# A nanobody interface with a YCII-related domain-containing protein

The starting design is a 124-residue nanobody (VHH) that sits with all three CDR loops against a YCII-related domain-containing protein. Every structure and effect described here is a computed prediction, not a measurement.

Target sequence: MTQYLLSVNQPDGPPPPSVDLGKVMRDVNVVIAEMKASGAWVFNGGLHPASTATVLRLQAGDVLITDGPYAEGKEHVGGLCIINAPDLDAALEWGRKLARAISLPIEVRPFQEEAED

Starting nanobody: QVQLQESGGGLVQAGGSLRLSCATSTHVSDINFFAWFRQAPGKEREFVAVLATTFSLTDYANSVKNRFTISRDNAKNTVYLQMNSLKPEDTAVYYCAAADDVDNSRDPDEYDNWGQGTQVTVSS

In silico complex, binder last:
Amino acid sequence: MTQYLLSVNQPDGPPPPSVDLGKVMRDVNVVIAEMKASGAWVFNGGLHPASTATVLRLQAGDVLITDGPYAEGKEHVGGLCIINAPDLDAALEWGRKLARAISLPIEVRPFQEEAED
Amino acid sequence: QVQLQESGGGLVQAGGSLRLSCATSTHVSDINFFAWFRQAPGKEREFVAVLATTFSLTDYANSVKNRFTISRDNAKNTVYLQMNSLKPEDTAVYYCAAADDVDNSRDPDEYDNWGQGTQVTVSS
């Protein structure tokens, strides 16, 4: 079993006007419940807007603190889910279900495995 | 059942800012939707903003978009409405509402739990 990060990417602009959050959340909650029932679910959470981020950088021996997101762009991670899956194909199937439910891009990325004792 | 209590209302000049708070009696993670509605005298309750707690998805009425921000603090079991660039037409009683499921997130009839409201008055 490997852990996978599923990142929900949100555009900075307005959401599509035709999507009611009631339907989106109902479909998302079905996927989350399936993850939990199968034992795949580890964690999920939403993030505050990227404008609330703070970046710390080492520069000339000092730590510089800068407001705003690290990457300047039109889309940022707005939420995430961490799952256990036997392989990437299984993790991508969870990603597909989530993408269909939320209608936002999902990035699936494996965690590095720890060495066995 | 969830008890909701709003605070932070008051009198403010046009162009000013206020932050409303909605304290909840239970863990906010157990609630799927939080919304703010407002009611001016002689009018029906009007949708302002909604937060779907899974992945913090939000939606706003066109009249408040880019001026108001709904958010939450899980550690404090509190939902916020940050109101910037306030206008006299924002004058109303503001209500916090919660629901586990909605078919229309903008419809006040879909919400099961309501606070008592907090008055916001914006002077010109």

Numbering is sequential along each chain and follows no antibody scheme. In CDR2, binder F55 rests in a hydrophobic pocket formed by target V8, V28, G79, L80 and I102. Binder F33, A52 and T54 gather around M25 on a target helix, while binder F33, L57 and D59 cover target L21. CDR3 is more polar: D101 and D103 form salt bridges with target R26, and binder S105 hydrogen-bonds to target D20.

Each variant is built on and compared with the reference, the best design so far. All substitutions are in the binder.

## Around target D20 and L21

D59→N removes the charge from a CDR2 residue that lies against target L21. Predicted binding is reduced, and the variant has no reliable pose. Asparagine is nearly the same size as aspartate, so the carboxylate probably matters, although contact with a leucine does not explain why.

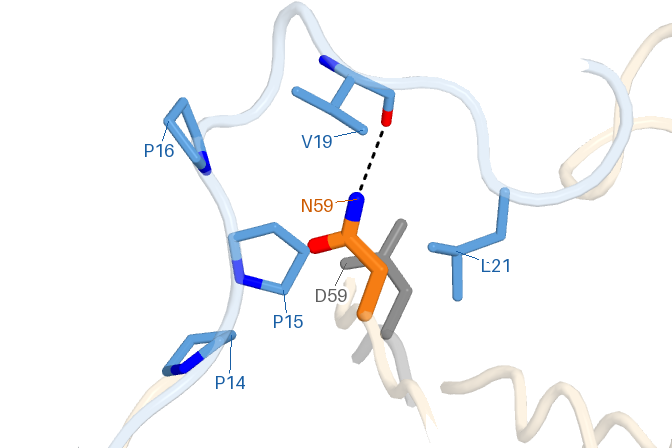
D59→N near target P14, P15 and L21, with the old side chain in gray, the new one in orange and target residues in blue. Each close-up shows one of several predicted models, with close polar atoms joined by dashes; the text counts only contacts that most of the models share.

N104→V puts a branched, nonpolar side chain at a CDR3 position that only grazes target D20. This is predicted to diminish binding sharply, leaving the nanobody's placement uncertain. With so little direct contact to lose, the cause may be that valine distorts the loop.

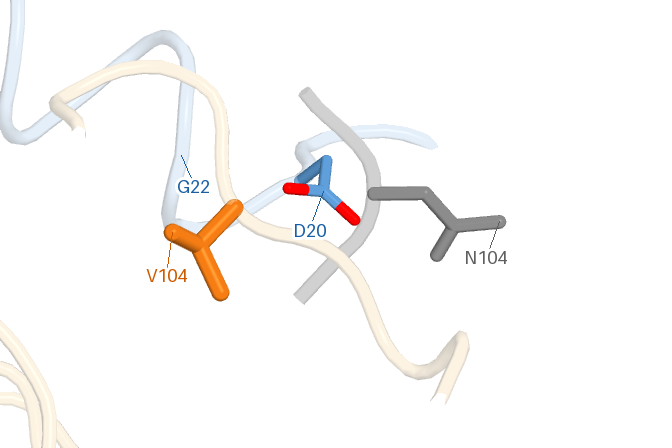
N104→V, laid onto the earlier design's pose, beside target D20 and G22.

S105→A takes the hydroxyl from a serine that hydrogen-bonds to target D20 through both side chain and backbone. The substitution is expected to hurt. No dependable pose emerges, but the likely cost is the side-chain bond, which alanine cannot make.

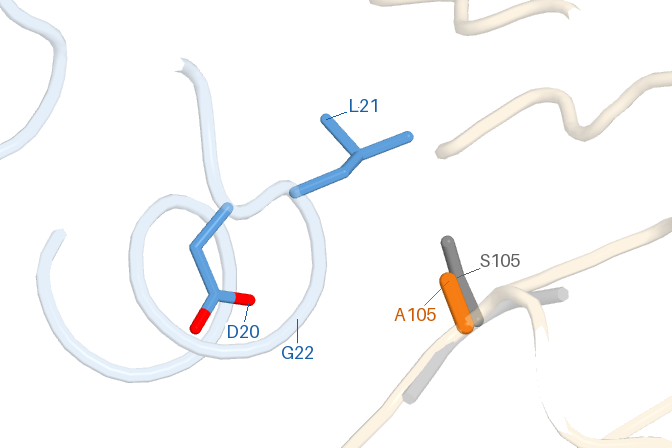
S105→A next to target D20, L21 and G22.

## CDR2 and the hydrophobic pocket

L57→Q + V102→S makes two nonpolar residues polar. Binder L57 touches target L21 and I102, and the backbone of binder V102 bonds to target R26. Predicted binding is greatly reduced, and the complex cannot be modelled with confidence. Lost hydrophobic packing is a plausible cause, but neither substitution can be blamed alone.

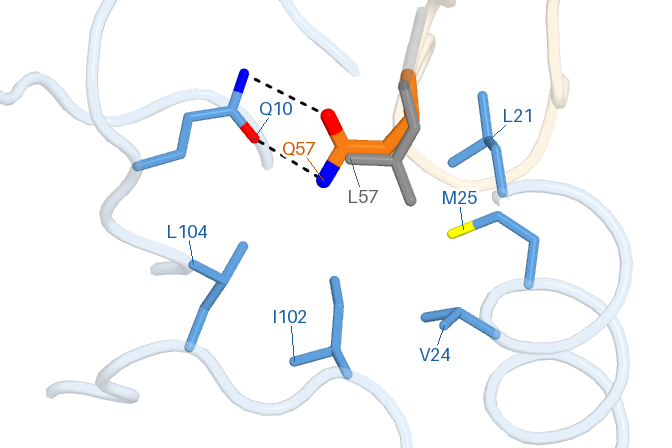
L57→Q among target Q10, L21, V24 and I102.

F55→L places a smaller aliphatic side chain where the ring meets target V8, V28, G79, L80 and I102. Predicted binding falls steeply, with no trustworthy pose. Hydrophobicity alone seems insufficient, and the pocket probably needs the volume and flat face of the ring.

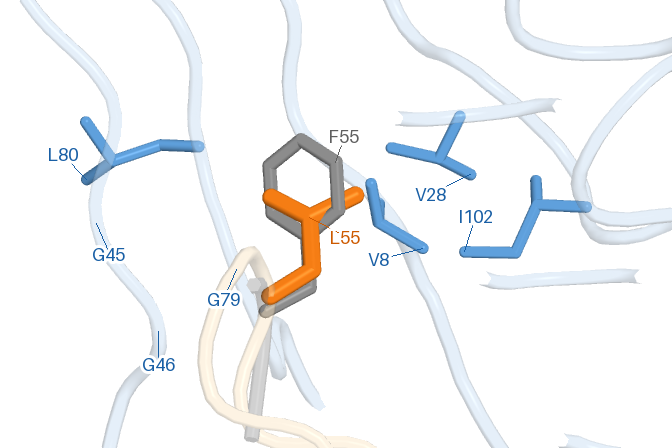
F55→L with target V8, V28, G79, L80 and I102.

S56→W replaces a small residue lying against target G46 with a bulky indole. It is expected to hurt badly, and no clear binding mode remains. Contact with glycine means a close approach to the target backbone, which likely leaves no room for tryptophan.

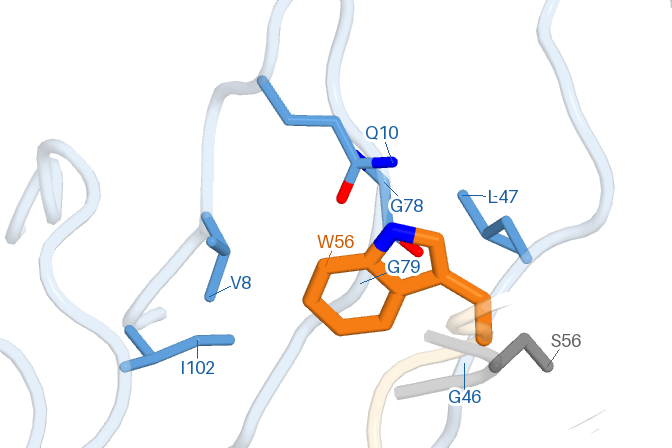
S56→W near target G46, L47, G78 and G79.

## Along the target helix

N104→G removes the CDR3 side chain at the position that brushes target D20. Predicted binding is essentially unchanged, so the starting design stays the reference. Glycine keeps the marginal contact, and the backbone of binder F55 gains a hydrogen bond to target Q10. The asparagine side chain appears dispensable. Asparagine and glycine both adopt backbone angles that valine resists, which could explain the results at this position.

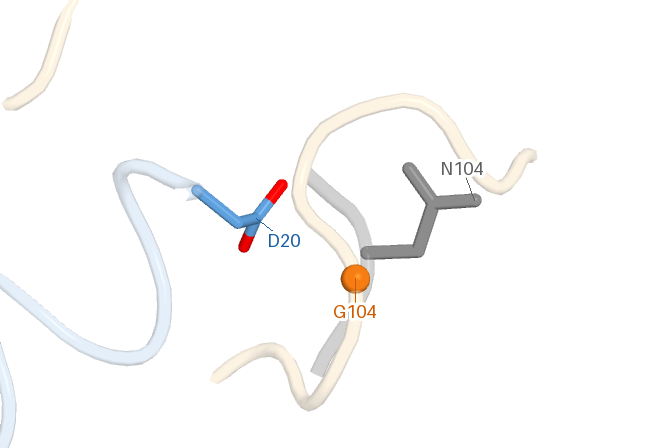
N104→G beside target D20.

F33→L + L57→Q shrinks the CDR1 residue covering target L21, G22 and M25, and puts an amide on the CDR2 residue touching target L21 and I102. Predicted binding is improved, and the pair is carried forward as the new reference.

Binder L33 retains target G22 and M25, while binder Q57 keeps both of leucine's partners. Binder N32 now lies against target M25, binder N32 and T54 hydrogen-bond to target N29, and framework R72 loses its backbone bond to target H48. The smaller residue at 33 may let the loops settle closer to the helix, though the two effects cannot be separated. Q57 also appeared in a much poorer variant, so its companion substitution evidently matters.

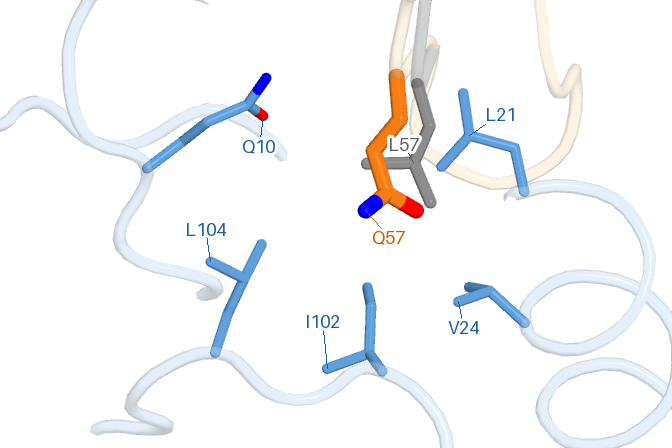
L57→Q with target L21, V24, I102 and L104.

T54→Q + D59→Y enlarges two CDR2 residues. In the reference, binder T54 touches target M25 and V28, hydrogen-bonds to N29 and pairs backbone to backbone with G46. Binder D59 lies against target P15 and L21. The combination is predicted to diminish binding.

Binder Q54 keeps threonine's contacts and adds a bond to target N44, and binder R106 bonds to the backbone of target P17 and V19. However, binder Y59 gives up target L21, and binder F55 loses contact with target N44. The new hydrogen bonds apparently do not repay the disturbed packing.

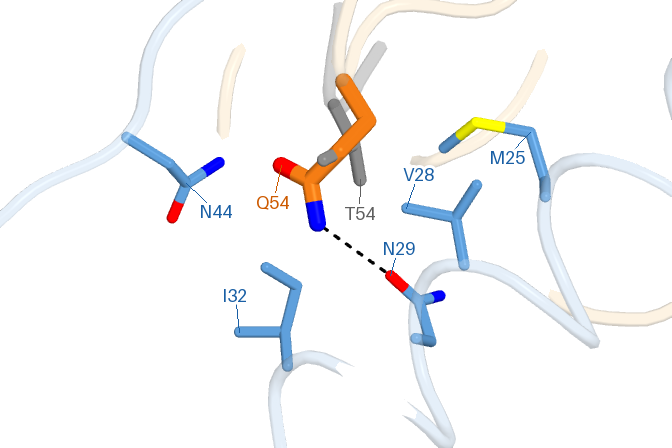
T54→Q near target M25, V28, N29 and N44.

L33→F + D59→L restores the ring at the position touching target G22 and M25, and makes the residue against target P15 and L21 nonpolar. Predicted binding is far weaker, with no credible pose. Losing the aspartate may contribute, as D59→N suggests. F33 may also pair poorly with Q57, a combination shared with L57→Q + V102→S.

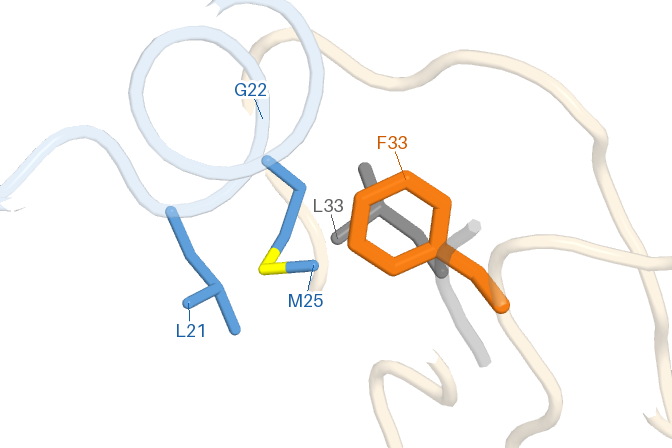
L33→F beside target L21, G22 and M25.

N32→D adds a negative charge to the CDR1 residue that touches target M25 and hydrogen-bonds to target N29. It is predicted to boost binding, and the variant becomes the reference.

Binder D32 keeps both contacts. Elsewhere, binder S56 bonds to the backbone of target L47, binder Q57 reaches target L104 and binder V102 meets target G22, while binder T54 releases target N29. A carboxylate may accept the hydrogen bond from N29 more strongly and may suit a helix that carries the positive R26. The scattered gains also suggest a small shift in how the nanobody sits.

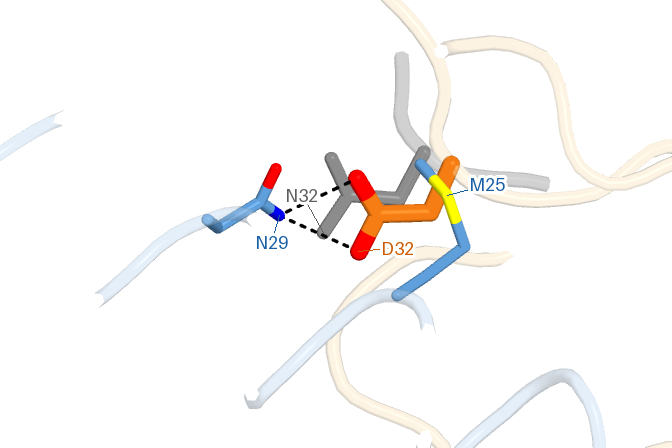
N32→D with target M25 and N29.

D101→Y exchanges a CDR3 aspartate, salt-bridged to target R26, for a neutral aromatic residue. Predicted binding is reduced. Tyrosine rests against the arginine without pairing with its charge. The bond from binder S56 to target L47 disappears, as does the backbone pairing of binder V102 with target K23. Packing seems an inadequate replacement for the salt bridge.

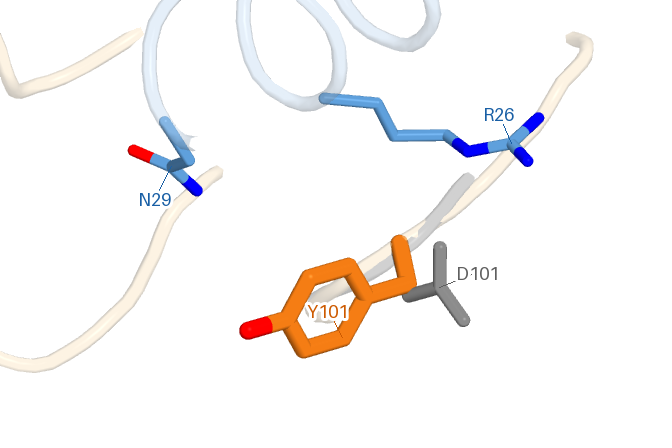
D101→Y near target R26 and N29.

## The target loop from P14 to D20

T53→A + D59→Y trims a residue that scarcely reaches target M25 and puts a ring where aspartate meets target P15 and L21. A large loss of binding is predicted. Binder A53 stays marginal, while binder Y59 touches target P14 and P15 but leaves L21. Binder R106 gains a salt bridge with target D20, yet the contacts with target L47, L104 and G22 that came with N32→D vanish. Tyrosine may draw the nanobody toward the prolines, or alanine may alter the shape of CDR2.

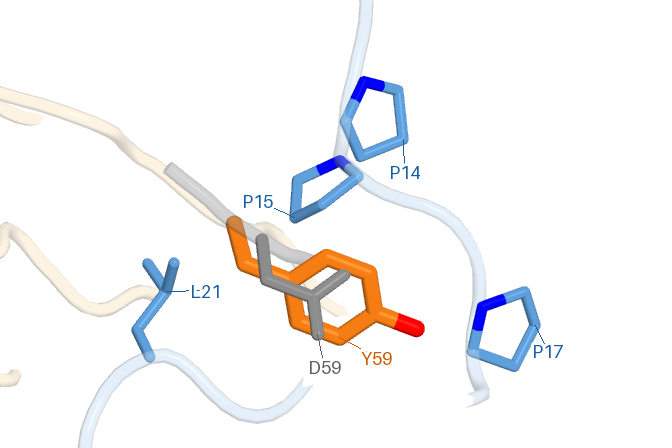
D59→Y with target P14, P15, P17 and L21.

T54→E + D59→F moves a negative charge within CDR2 and adds a ring. Binder T54 touches target M25 and V28 and shares a backbone bond with G46, while binder D59 touches target P15 and L21. Together the substitutions are expected to hurt.

Binder E54 keeps the packing and bonds to target N44 but loses G46. Binder F59 leaves target L21 and lies on P14, P15 and P17, and binder R106 bonds to the backbone of target P17 and V19. Binder F55, K65 and V102 lose target N44, P14 and G22, respectively. Once more, a ring at 59 seems to favor the proline loop at the expense of other contacts, although it is never tested alone.

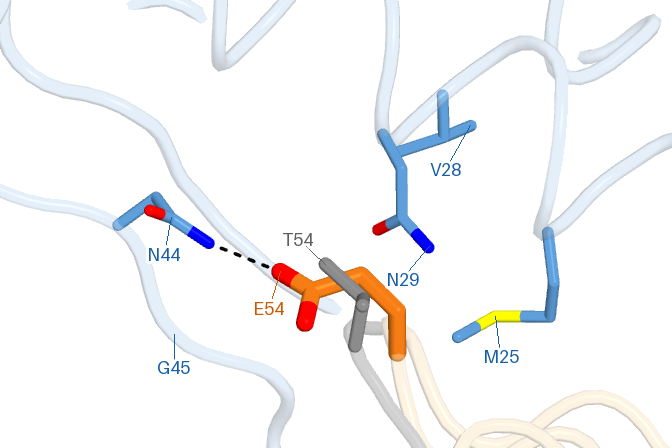
T54→E among target M25, V28, N29 and N44.

S105→V puts a nonpolar side chain in place of the serine whose hydroxyl and backbone both bond to target D20. Predicted binding is severely reduced, and the pose is unresolved. Like alanine, valine lacks the hydroxyl, and its branching may also crowd the start of the target helix.

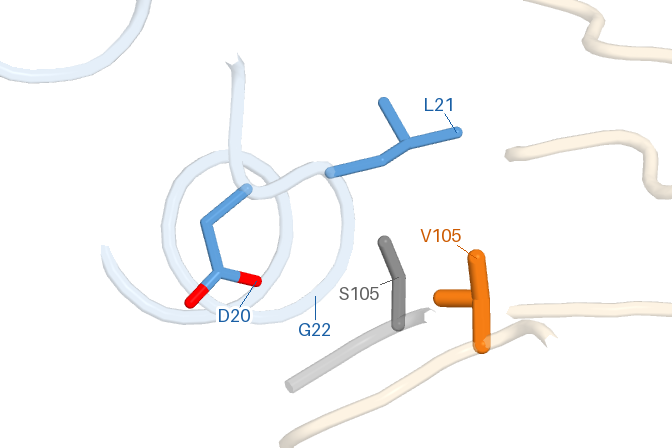
S105→V beside target D20, L21 and G22.

## The whole interface

The best design overall carries N32→D + F33→L + L57→Q. Its predicted binding is greatly improved over the start, and its interface is modelled with moderate confidence.

Final nanobody: QVQLQESGGGLVQAGGSLRLSCATSTHVSDIDLFAWFRQAPGKEREFVAVLATTFSQTDYANSVKNRFTISRDNAKNTVYLQMNSLKPEDTAVYYCAAADDVDNSRDPDEYDNWGQGTQVTVSS

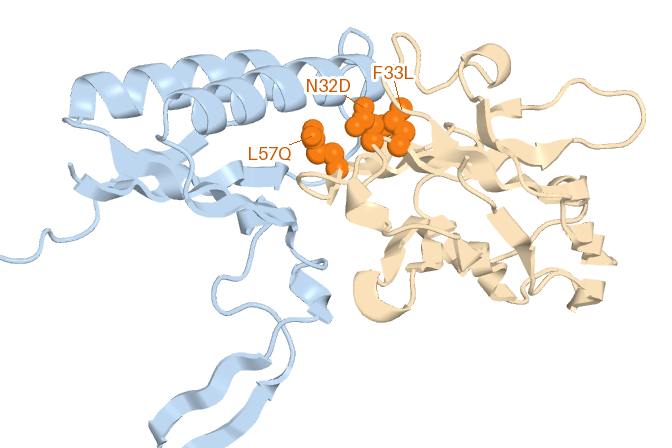
The final complex, with the target in pale blue, the binder in pale orange and side chains that differ from the start as orange spheres.

The predictions favor an aromatic anchor at binder 55, where phenylalanine fills the pocket lined by target V8, V28, N44, G79, L80, L98 and I102. Beside it, they favor compact polar residues, with binder T54 and S56 bonding to the target backbone at G46 and L47. Along the helix, the preferred binder residues are aspartate at 32, facing target N29, and leucine at 33 together with glutamine at 57, around target L21. Binder 59 is best left as aspartate, since every variant that replaces it has weaker predicted binding.

In CDR3, the favored design keeps aspartates at 101 and 103 against target R26, though only 101 is probed. It also has a serine hydroxyl at 105 for target D20, and accepts asparagine or glycine at 104. The predictions argue against leucine at binder 55, tryptophan's bulk at 56, valine at 104 or 105, and giving up the salt bridge at 101. They also disfavor new contacts with the target's proline loop that come at the cost of packing against its helix and pocket.